Interviewer: The target is an anti-sigma factor antagonist from Nonomuraea: MLSPHRSAPEKGERMQEASMEMRTDEVLQVTLRGEIDFTNSTEINKRIKEAVTEYRPAAVRVDLSAVTFIDSTGVGVLVNAMRMANAARSEFRVVGPNRRISDQLRTMGLLAAFGLA

The starting binder is a nanobody: QVQLAESGGGLVQAGGSLRLSCAASGRTSSIKAMGWFRQAPGKERDFVAGIGDDGGRIYYADSVKGRFTITRDNYKNTLYLQMDSLKPEDTAVYYCKGELRYGDPSDFEEVWGQGTLVTVSS

The predicted pose of the binder on its target:
Amino acid sequence: MLSPHRSAPEKGERMQEASMEMRTDEVLQVTLRGEIDFTNSTEINKRIKEAVTEYRPAAVRVDLSAVTFIDSTGVGVLVNAMRMANAARSEFRVVGPNRRISDQLRTMGLLAAFGLA
Amino acid sequence: QVQLAESGGGLVQAGGSLRLSCAASGRTSSIKAMGWFRQAPGKERDFVAGIGDDGGRIYYADSVKGRFTITRDNYKNTLYLQMDSLKPEDTAVYYCKGELRYGDPSDFEEVWGQGTLVTVSS
């Protein structure tokens, strides 16, 4: 039998892999978590686009420090975020990739584009 | 310069099977990953199954694991979705998605097919 639940629906489950925060210094912080792959890339792209359109930040920063895995689709999310920021004349950087992800981005020639080199 | 065309949708009774096909044409060597998404009436488009770079990681949504099988035939440039043990909840328009890269790593695109309708009756 179902036990009573007191809590309101958790937003974290709906998008645990991504959160957006407009910082006081006009930076849109995009925090990614866990595995960023084919299963969630379309929703993440949509949320980043909505945030950039709504907040019109001076800079977009994508934090990968809690990301454990990224596939080619996940790299596409980063490229799309960069393109969106560039189109909005917003600065763009990626911060905090672990060593394996950093090596992956280096092999693809993306370190400089993402502000990591 | 890549087009995707889905086929194989139709009406089927619960417990039945269908096989969807997604034929790719154009600059198909640019396609690095492919997958299936679906959109039920009144809902957002949801992930179903995907295959990463040539022979890469295979992904399934939890709701279809064990019932659906994704395969890719690179010689025919065709992606397949074998759907077994179908349920009314699988009723949706099924879309094929391709992810393209053109040599330059920053040159990344998505392409989608027109969709094929699958209706599962009880």
């Amino acid at each position: 039998m179902l036990s009573p639940h007191r809590s309101a629906p958790e937003k974290g489950e709906r998008m645990q892999e991504a959160s957006m925060e407009m910082r006081t210094d006009e930076v849109l912080q995009v925090t990614l978590r866990g595995e960023i792959d084919f299963t969630n890339s379309t929703e993440i792209n949509k949320r980043i686009k909505e945030a950039v359109t709504e907040y019109r930040p001076a800079a977009v920063r994508v934090d990968l420090s809690a990301v454990t895995f990224i596939d080619s689709t996940g790299v596409g999310v980063l490229v799309n975020a960069m393109r969106m920021a560039n189109a909005a004349r917003s600065e763009f950087r990626v911060v905090g990739p672990n060593r394996r992800i950093s090596d992956q981005l280096r092999t693809m020639g993306l370190l400089a584009a993402f502000g990591l080199a | 310069q890549v087009q995707l065309a889905e086929s194989g949708g139709g009406l089927v009774q619960a417990g039945g099977s269908l096989r969807l096909s997604c034929a790719a044409s154009g600059r198909t060597s640019s396609i690095k990953a492919m997958g299936w998404f679906r959109q039920a009436p009144g809902k957002e488009r949801d992930f179903v199954a995907g295959i990463g770079d040539d022979g890469g990681r295979i992904y399934y949504a939890d709701s279809v694991k064990g019932r659906f099988t994704i395969t890719r035939d690179n010689y025919k440039n065709t992606l397949y979705l074998q759907m077994d043990s179908l349920k009314p909840e699988d009723t949706a328009v099924y879309y094929c998605k391709g992810e393209l890269r053109y040599g330059d790593p920053s040159d990344f695109e998505e392409v989608w097919g027109q969709g094929t309708l699958v209706t599962v009756s009880s």

Where do they meet?

Designer: Every structure and outcome here is computed rather than measured, with each mutation judged from its predicted interface. Numbering is sequential along each chain, not an antibody scheme.

The site centres on the target's loop residue Phe38, surrounded by binder Ala33, Phe37, Phe47, Tyr59, Lys97 and Glu99. The binder's CDR3 loop also reaches across helical target residues, including Ser72, Thr73, Gly76 and Arg83. In the binder's framework, Glu44 forms a salt bridge with target Lys46.

Interviewer: Would you expect Glu99 to Ile, Ser106 to Arg and Phe108 to Gln, together in CDR3, to help this binder engage the target?

Designer: No, they should hinder engagement. Binder Glu99 lies against target Phe38 and hydrogen-bonds to Thr73. Binder Phe108 covers target Ser72 and Gly76, and both it and Ser106 make backbone hydrogen bonds to target Arg83. The variant has no reliable predicted placement. Losing polar and aromatic contacts may explain that, but no single mutation can be blamed.

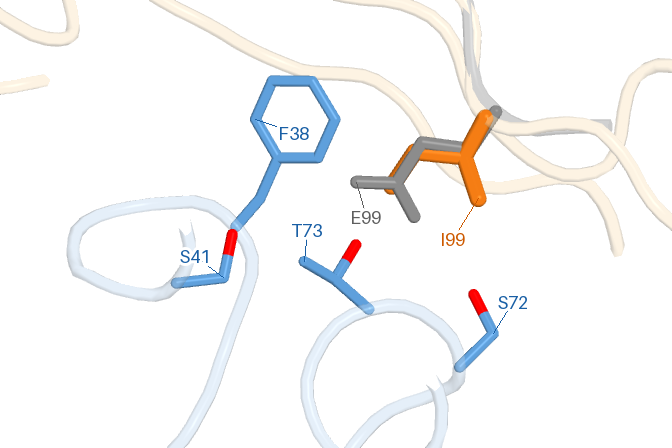
Binder Glu99 to Ile is overlaid on the earlier pose, with the old side chain gray, the new one orange and target Phe38, Ser41, Ser72 and Thr73 blue. Here and below, any dashes link polar atoms that lie close in one sampled model; the description keeps to bonds found in a majority of the models.

Interviewer: Tighter or looser predicted binding after Gly50 to His in the binder's CDR2?

Designer: Looser, as modelled. Gly50 just grazes target Phe38, and with histidine the complex becomes uncertain. Glycine has no side chain, so it may be leaving room for the target's ring. The starting design remains the incumbent, the best so far.

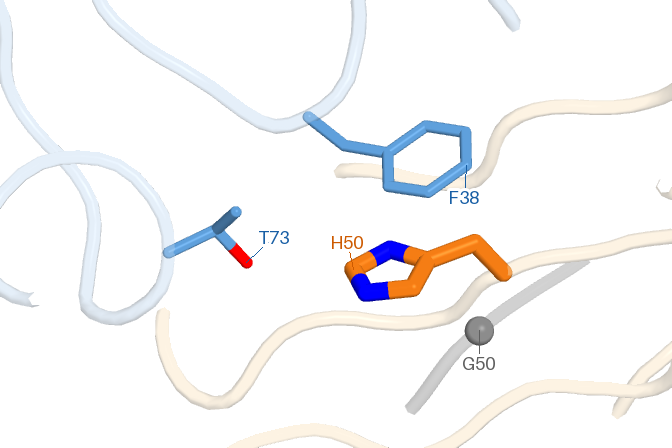
Binder Gly50 to His is shown with target Phe38 and Thr73.

Interviewer: Which direction does predicted binding move with Ala33 to Lys in CDR1?

Designer: Upward, in the prediction, and this variant becomes the incumbent. Alanine only rests against target Phe38. Lysine keeps that contact and adds a salt bridge to target Asp71 and a hydrogen bond to Thr73, though binder Asp53 loses its hydrogen bond to target Ser72. Lysine's hydrocarbon stem probably suits the ring while its charged tip reaches the polar groups beyond.

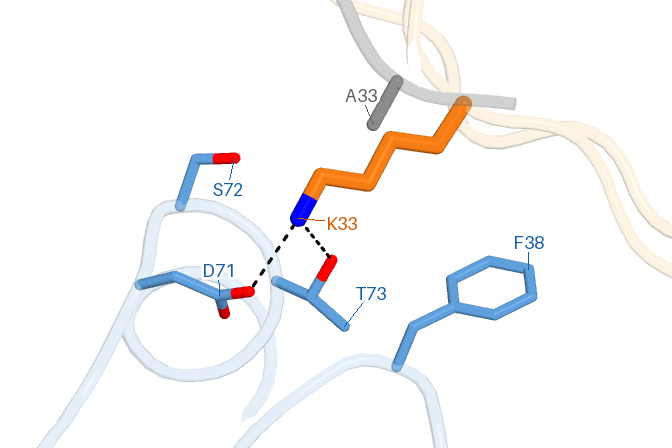
Binder Ala33 to Lys is shown with target Phe38, Asp71, Ser72 and Thr73.

Interviewer: Would Tyr59 to Trp in CDR2 be predicted to mature affinity?

Designer: Yes, computed affinity improves, and Trp59 joins Lys33 in the incumbent. Both aromatics sit against target Phe38 and Thr39, and the broader indole may cover them better. Meanwhile binder Lys33 trades its salt bridge with target Asp71 for a hydrogen bond to Ser72, so the contacts alone don't settle the reason.

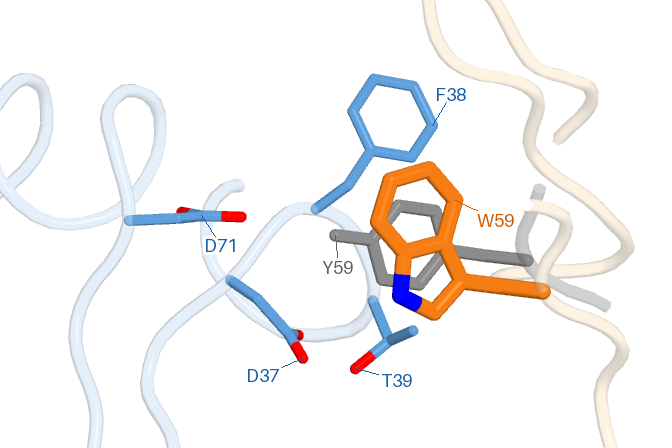
Binder Tyr59 to Trp is shown with target Asp37, Phe38, Thr39 and Asp71.

Interviewer: Claim: a variant with Arg57 to His, Glu99 to Tyr and Asp107 to Glu is predicted to bind about as well as the incumbent. True or false?

Designer: False; it is predicted to bind far worse, and cannot be placed with confidence. Binder Arg57 only brushes target Phe69 and Asp71, as binder Asp107 does target Arg83. Glu99 has more to lose, given its hold on target Phe38 and Thr73, but this variant doesn't isolate it.

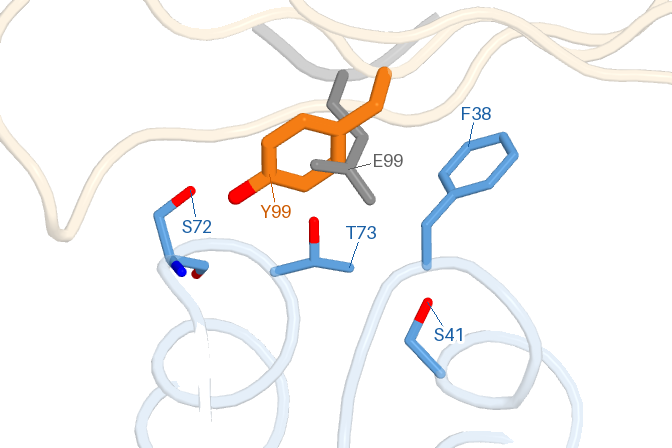
Binder Glu99 to Tyr is shown with target Phe38, Ser41, Ser72 and Thr73.

Interviewer: Would you expect Gly50 to Ser to help the binder engage?

Designer: No, it should hinder engagement severely. Glycine's glancing contact with target Phe38 gives way to an unresolved complex. Serine is small, which suggests that even a modest side chain crowds this spot, or that the backbone needs glycine's flexibility.

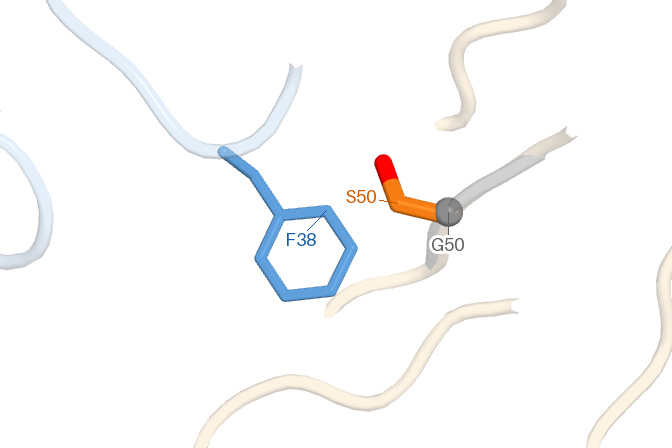
Binder Gly50 to Ser is overlaid on the earlier pose beside target Phe38.

Interviewer: Tighter or looser modelled binding after Glu110 to Lys in CDR3?

Designer: Much looser, by prediction. Binder Glu110 only skims target Ser41, Thr42 and Asn45, yet lysine leaves no dependable binding arrangement. Charge reversal may be responsible, though such light contacts don't show how.

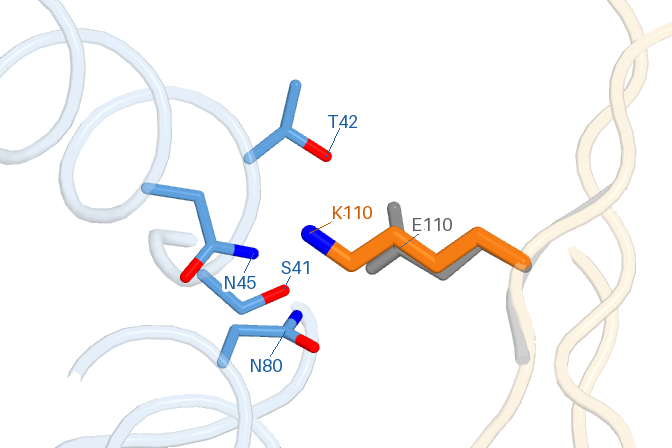
Binder Glu110 to Lys is overlaid on the earlier pose near target Ser41, Thr42, Asn45 and Asn80.

Interviewer: Which way does computed binding move with Gly50 to Arg in the binder?

Designer: Sharply downward, as computed. A long, charged side chain replaces the glycine at the edge of target Phe38, and no convincing complex emerges. Like histidine and serine, it fits the idea that there is no spare room here.

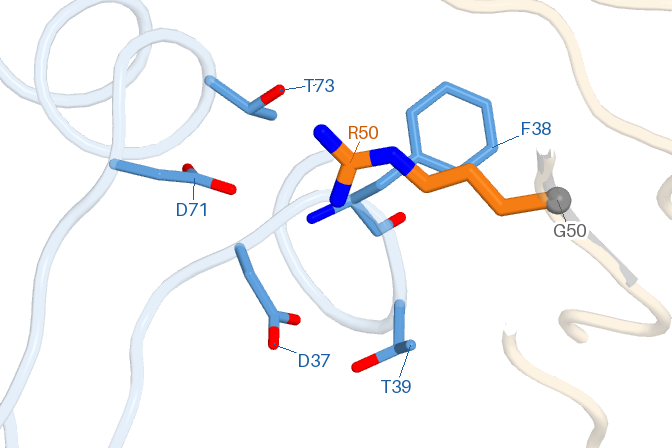
Binder Gly50 to Arg is overlaid on the earlier pose among target Asp37, Phe38, Thr39, Asp71 and Thr73.

Interviewer: Would binder Glu110 to Tyr be expected to mature affinity?

Designer: No, it greatly erodes predicted affinity. Tyrosine turns a faint contact with target Asn45 into a hydrogen bond, but binder Glu99 stops resting against target Phe38. A new bond at the rim may be poor compensation for disturbing the centre.

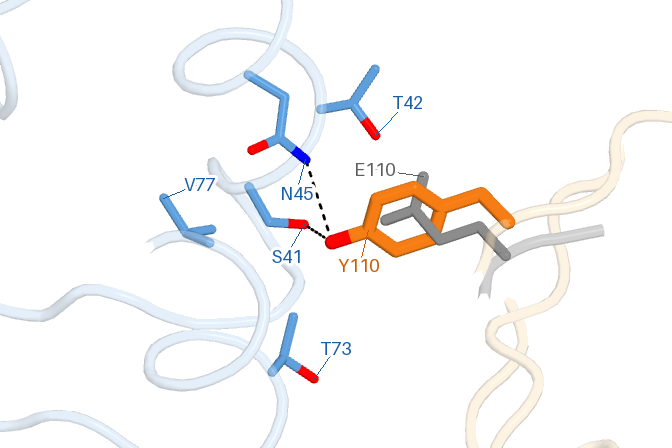
Binder Glu110 to Tyr is shown with target Ser41, Thr42, Asn45, Thr73 and Val77.

Interviewer: Claim: the Glu110 to Met variant and the incumbent should bind about equally. True or false?

Designer: False; the variant is predicted to bind far worse. Methionine leaves glutamate's polar neighbours and merely grazes target Thr73. Lysine, tyrosine and methionine all remove a negative charge, so that charge may matter, perhaps in holding CDR3 in shape.

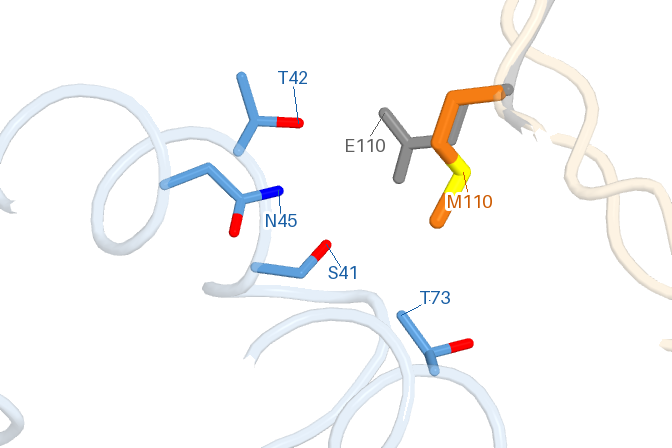
Binder Glu110 to Met is shown with target Ser41, Thr42, Asn45 and Thr73.

Interviewer: Would you expect Glu99 to Lys to help the binder engage?

Designer: No, it should greatly hinder engagement. Glutamate fits against target Phe38 and Thr73 and hydrogen-bonds to the latter, whereas the lysine variant has no trustworthy placement. Lysine's charged tip cannot accept a hydrogen bond, and it may also repel binder Lys33 and Lys97 around the same ring.

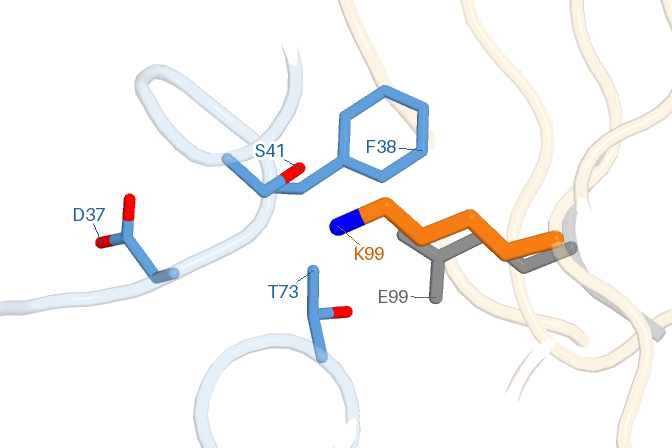
Binder Glu99 to Lys is overlaid on the earlier pose with target Asp37, Phe38, Ser41 and Thr73.

Interviewer: Tighter or looser predicted binding after returning binder Lys33 to Ala?

Designer: Far looser, as modelled. Alanine still meets target Phe38 but cannot make lysine's hydrogen bonds to target Ser72 and Thr73. Binder Arg57 settles against target Phe69, and binder Trp59 gains packing and a hydrogen bond with target Asp37. Those gains apparently don't replace lysine's polar reach.

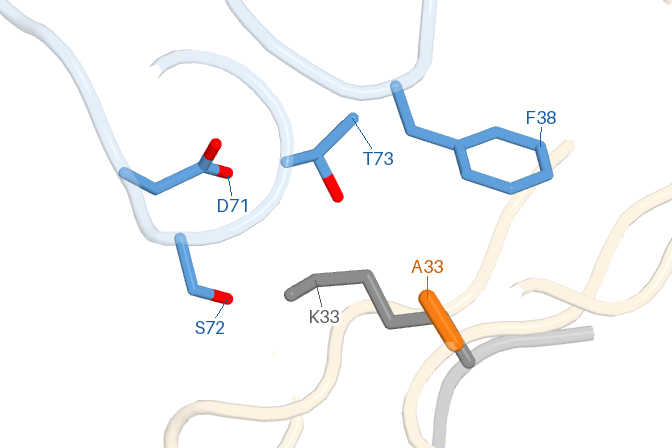
Binder Lys33 to Ala is shown with target Phe38, Asp71, Ser72 and Thr73.

Interviewer: Which direction does modelled binding take with Gly35 to Pro in CDR1?

Designer: Steeply downward, in the prediction. Binder Gly35 is another glycine lightly touching target Phe38, and with proline the binder's position is uncertain. Proline adds bulk, restricts the backbone and removes an amide hydrogen, any of which could distort the surface around that ring.

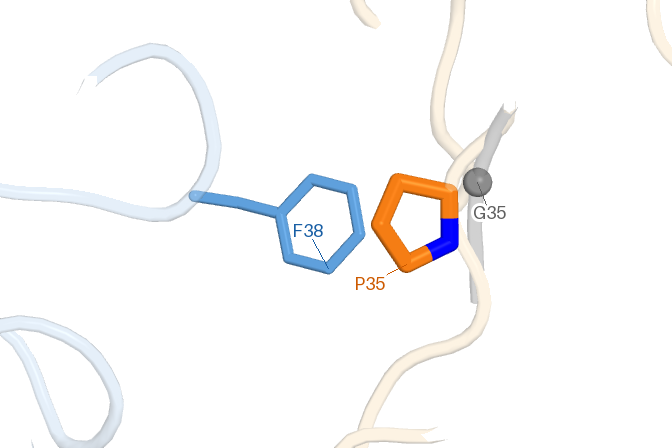
Binder Gly35 to Pro is shown with target Phe38.

Interviewer: Would Lys33 to Ala, Pro105 to Tyr and Glu110 to Ser together be predicted to mature the binder's affinity?

Designer: No, expected affinity falls a long way. Ala33 retains only the contact with target Phe38. Binder Pro105 had rested on target Met108, but neither Tyr105 nor Ser110 holds a consistent contact. Binder Glu99 also loses its hydrogen bond to target Thr73, and binder Trp112 its packing on target Thr42.

In exchange, binder Trp59 engages target Asp37 and binder Asp107 forms a salt bridge with target Arg83. Lys33 to Ala is damaging alone, so the share of the other mutations is unclear.

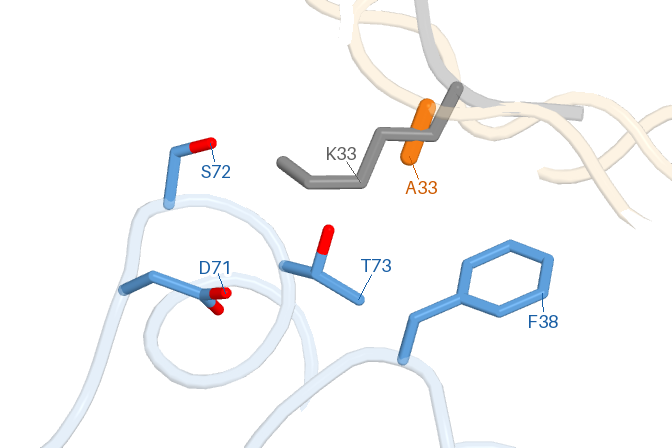
Binder Lys33 to Ala is shown in this combined variant with target Phe38, Asp71, Ser72 and Thr73.

Interviewer: Claim: a variant with Arg101 to Val, Asp107 to Asn and Glu109 to Tyr, all in CDR3, should bind about as well as the incumbent. True or false?

Designer: False; it is predicted to bind better, and all three mutations enter the incumbent. Val101 gives up arginine's hydrogen bond to the backbone of target Ser72, while Asn107, like aspartate, only brushes target Arg83. Glu109 had no stable partner, but Tyr109 lies against that arginine, and aromatic rings generally pair well with its flat, charged group. Binder Lys33 also regains its salt bridge with target Asp71 and loses its hydrogen bond to Thr73. This variant alone cannot assign the credit.

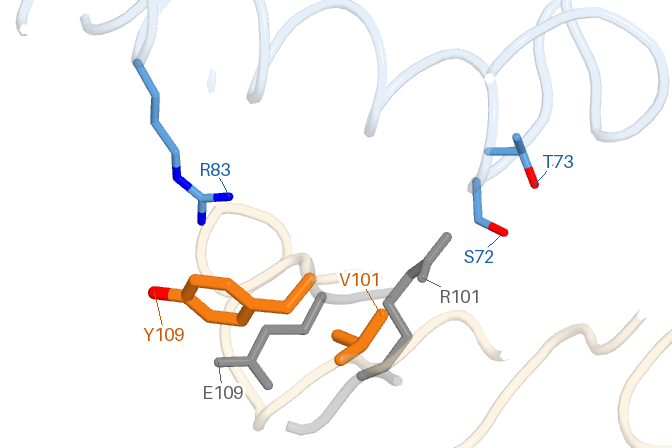
Binder Arg101 to Val and Glu109 to Tyr are shown with target Ser72, Thr73 and Arg83.

Interviewer: Would you expect returning Tyr109 to Glu to help the binder engage?

Designer: No, it should hinder engagement badly. The packing against target Arg83 disappears, and glutamate finds no lasting contact despite its complementary charge. This isolates Tyr109 as important in the incumbent, probably through its ring. Whether Val101 or Asn107 helps remains open.

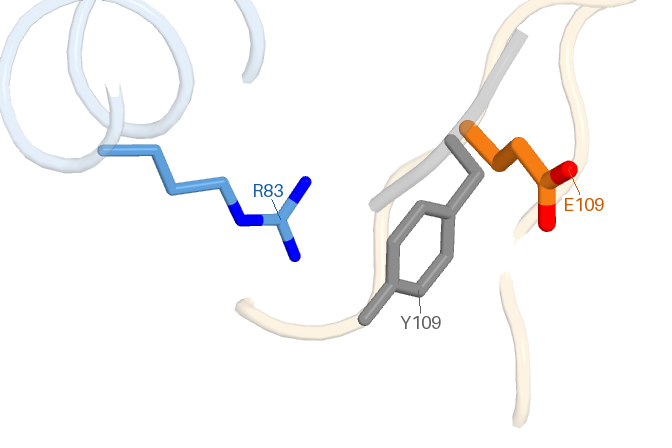
Binder Tyr109 to Glu is shown with target Arg83.

Interviewer: Tighter or looser computed binding after binder Lys33 to Tyr?

Designer: Much looser, by prediction. Lysine lies along target Phe38, pairs with Asp71 and hydrogen-bonds to Ser72, while tyrosine yields no well-defined complex. Taken with alanine, this suggests the position needs a flexible, positively charged side chain.

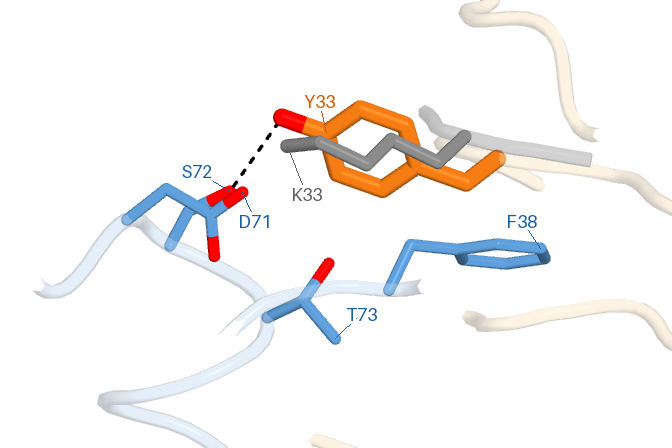
Binder Lys33 to Tyr is shown with target Phe38, Asp71, Ser72 and Thr73.

Interviewer: Which design comes out best overall?

Designer: The one carrying Ala33 to Lys, Tyr59 to Trp, Arg101 to Val, Asp107 to Asn and Glu109 to Tyr. Its interface is confidently modelled, and it is predicted to bind far better than the start.

Its sequence is: QVQLAESGGGLVQAGGSLRLSCAASGRTSSIKKMGWFRQAPGKERDFVAGIGDDGGRIWYADSVKGRFTITRDNYKNTLYLQMDSLKPEDTAVYYCKGELVYGDPSNFYEVWGQGTLVTVSS

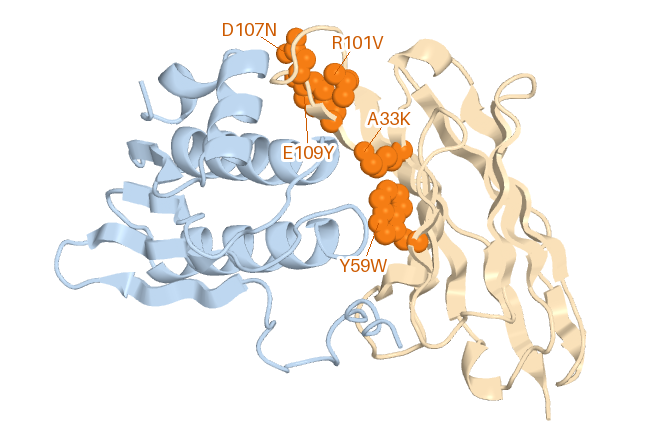
The whole final complex is shown with the target pale blue, the binder pale orange and the side chains that differ from the start as orange spheres.

Interviewer: What does this target want from a binder?

Designer: The predictions favor a close enclosure for target Phe38, lined by binder aromatics Phe37, Phe47 and Trp59, with glycines at 35 and 50 apparently leaving room. Around it they favor long side chains that both touch the ring and make polar bonds: binder Lys33 to target Asp71 and Ser72, and binder Glu99 to target Thr73. Binder Lys97 does likewise with target Ser41 and Thr42, though it, Phe37 and Phe47 are untested by mutation.

Along the helices, they favor an aromatic at binder position 109 against target Arg83. Binder Pro105 on target Met108 and binder Phe108 on target Thr73 and Gly76 extend that surface, although neither is tested alone.

They disfavor replacing either glycine, losing Lys33, reversing the charge of Glu99 or substituting Glu110. A binder residue with only faint target contacts can still be costly to change.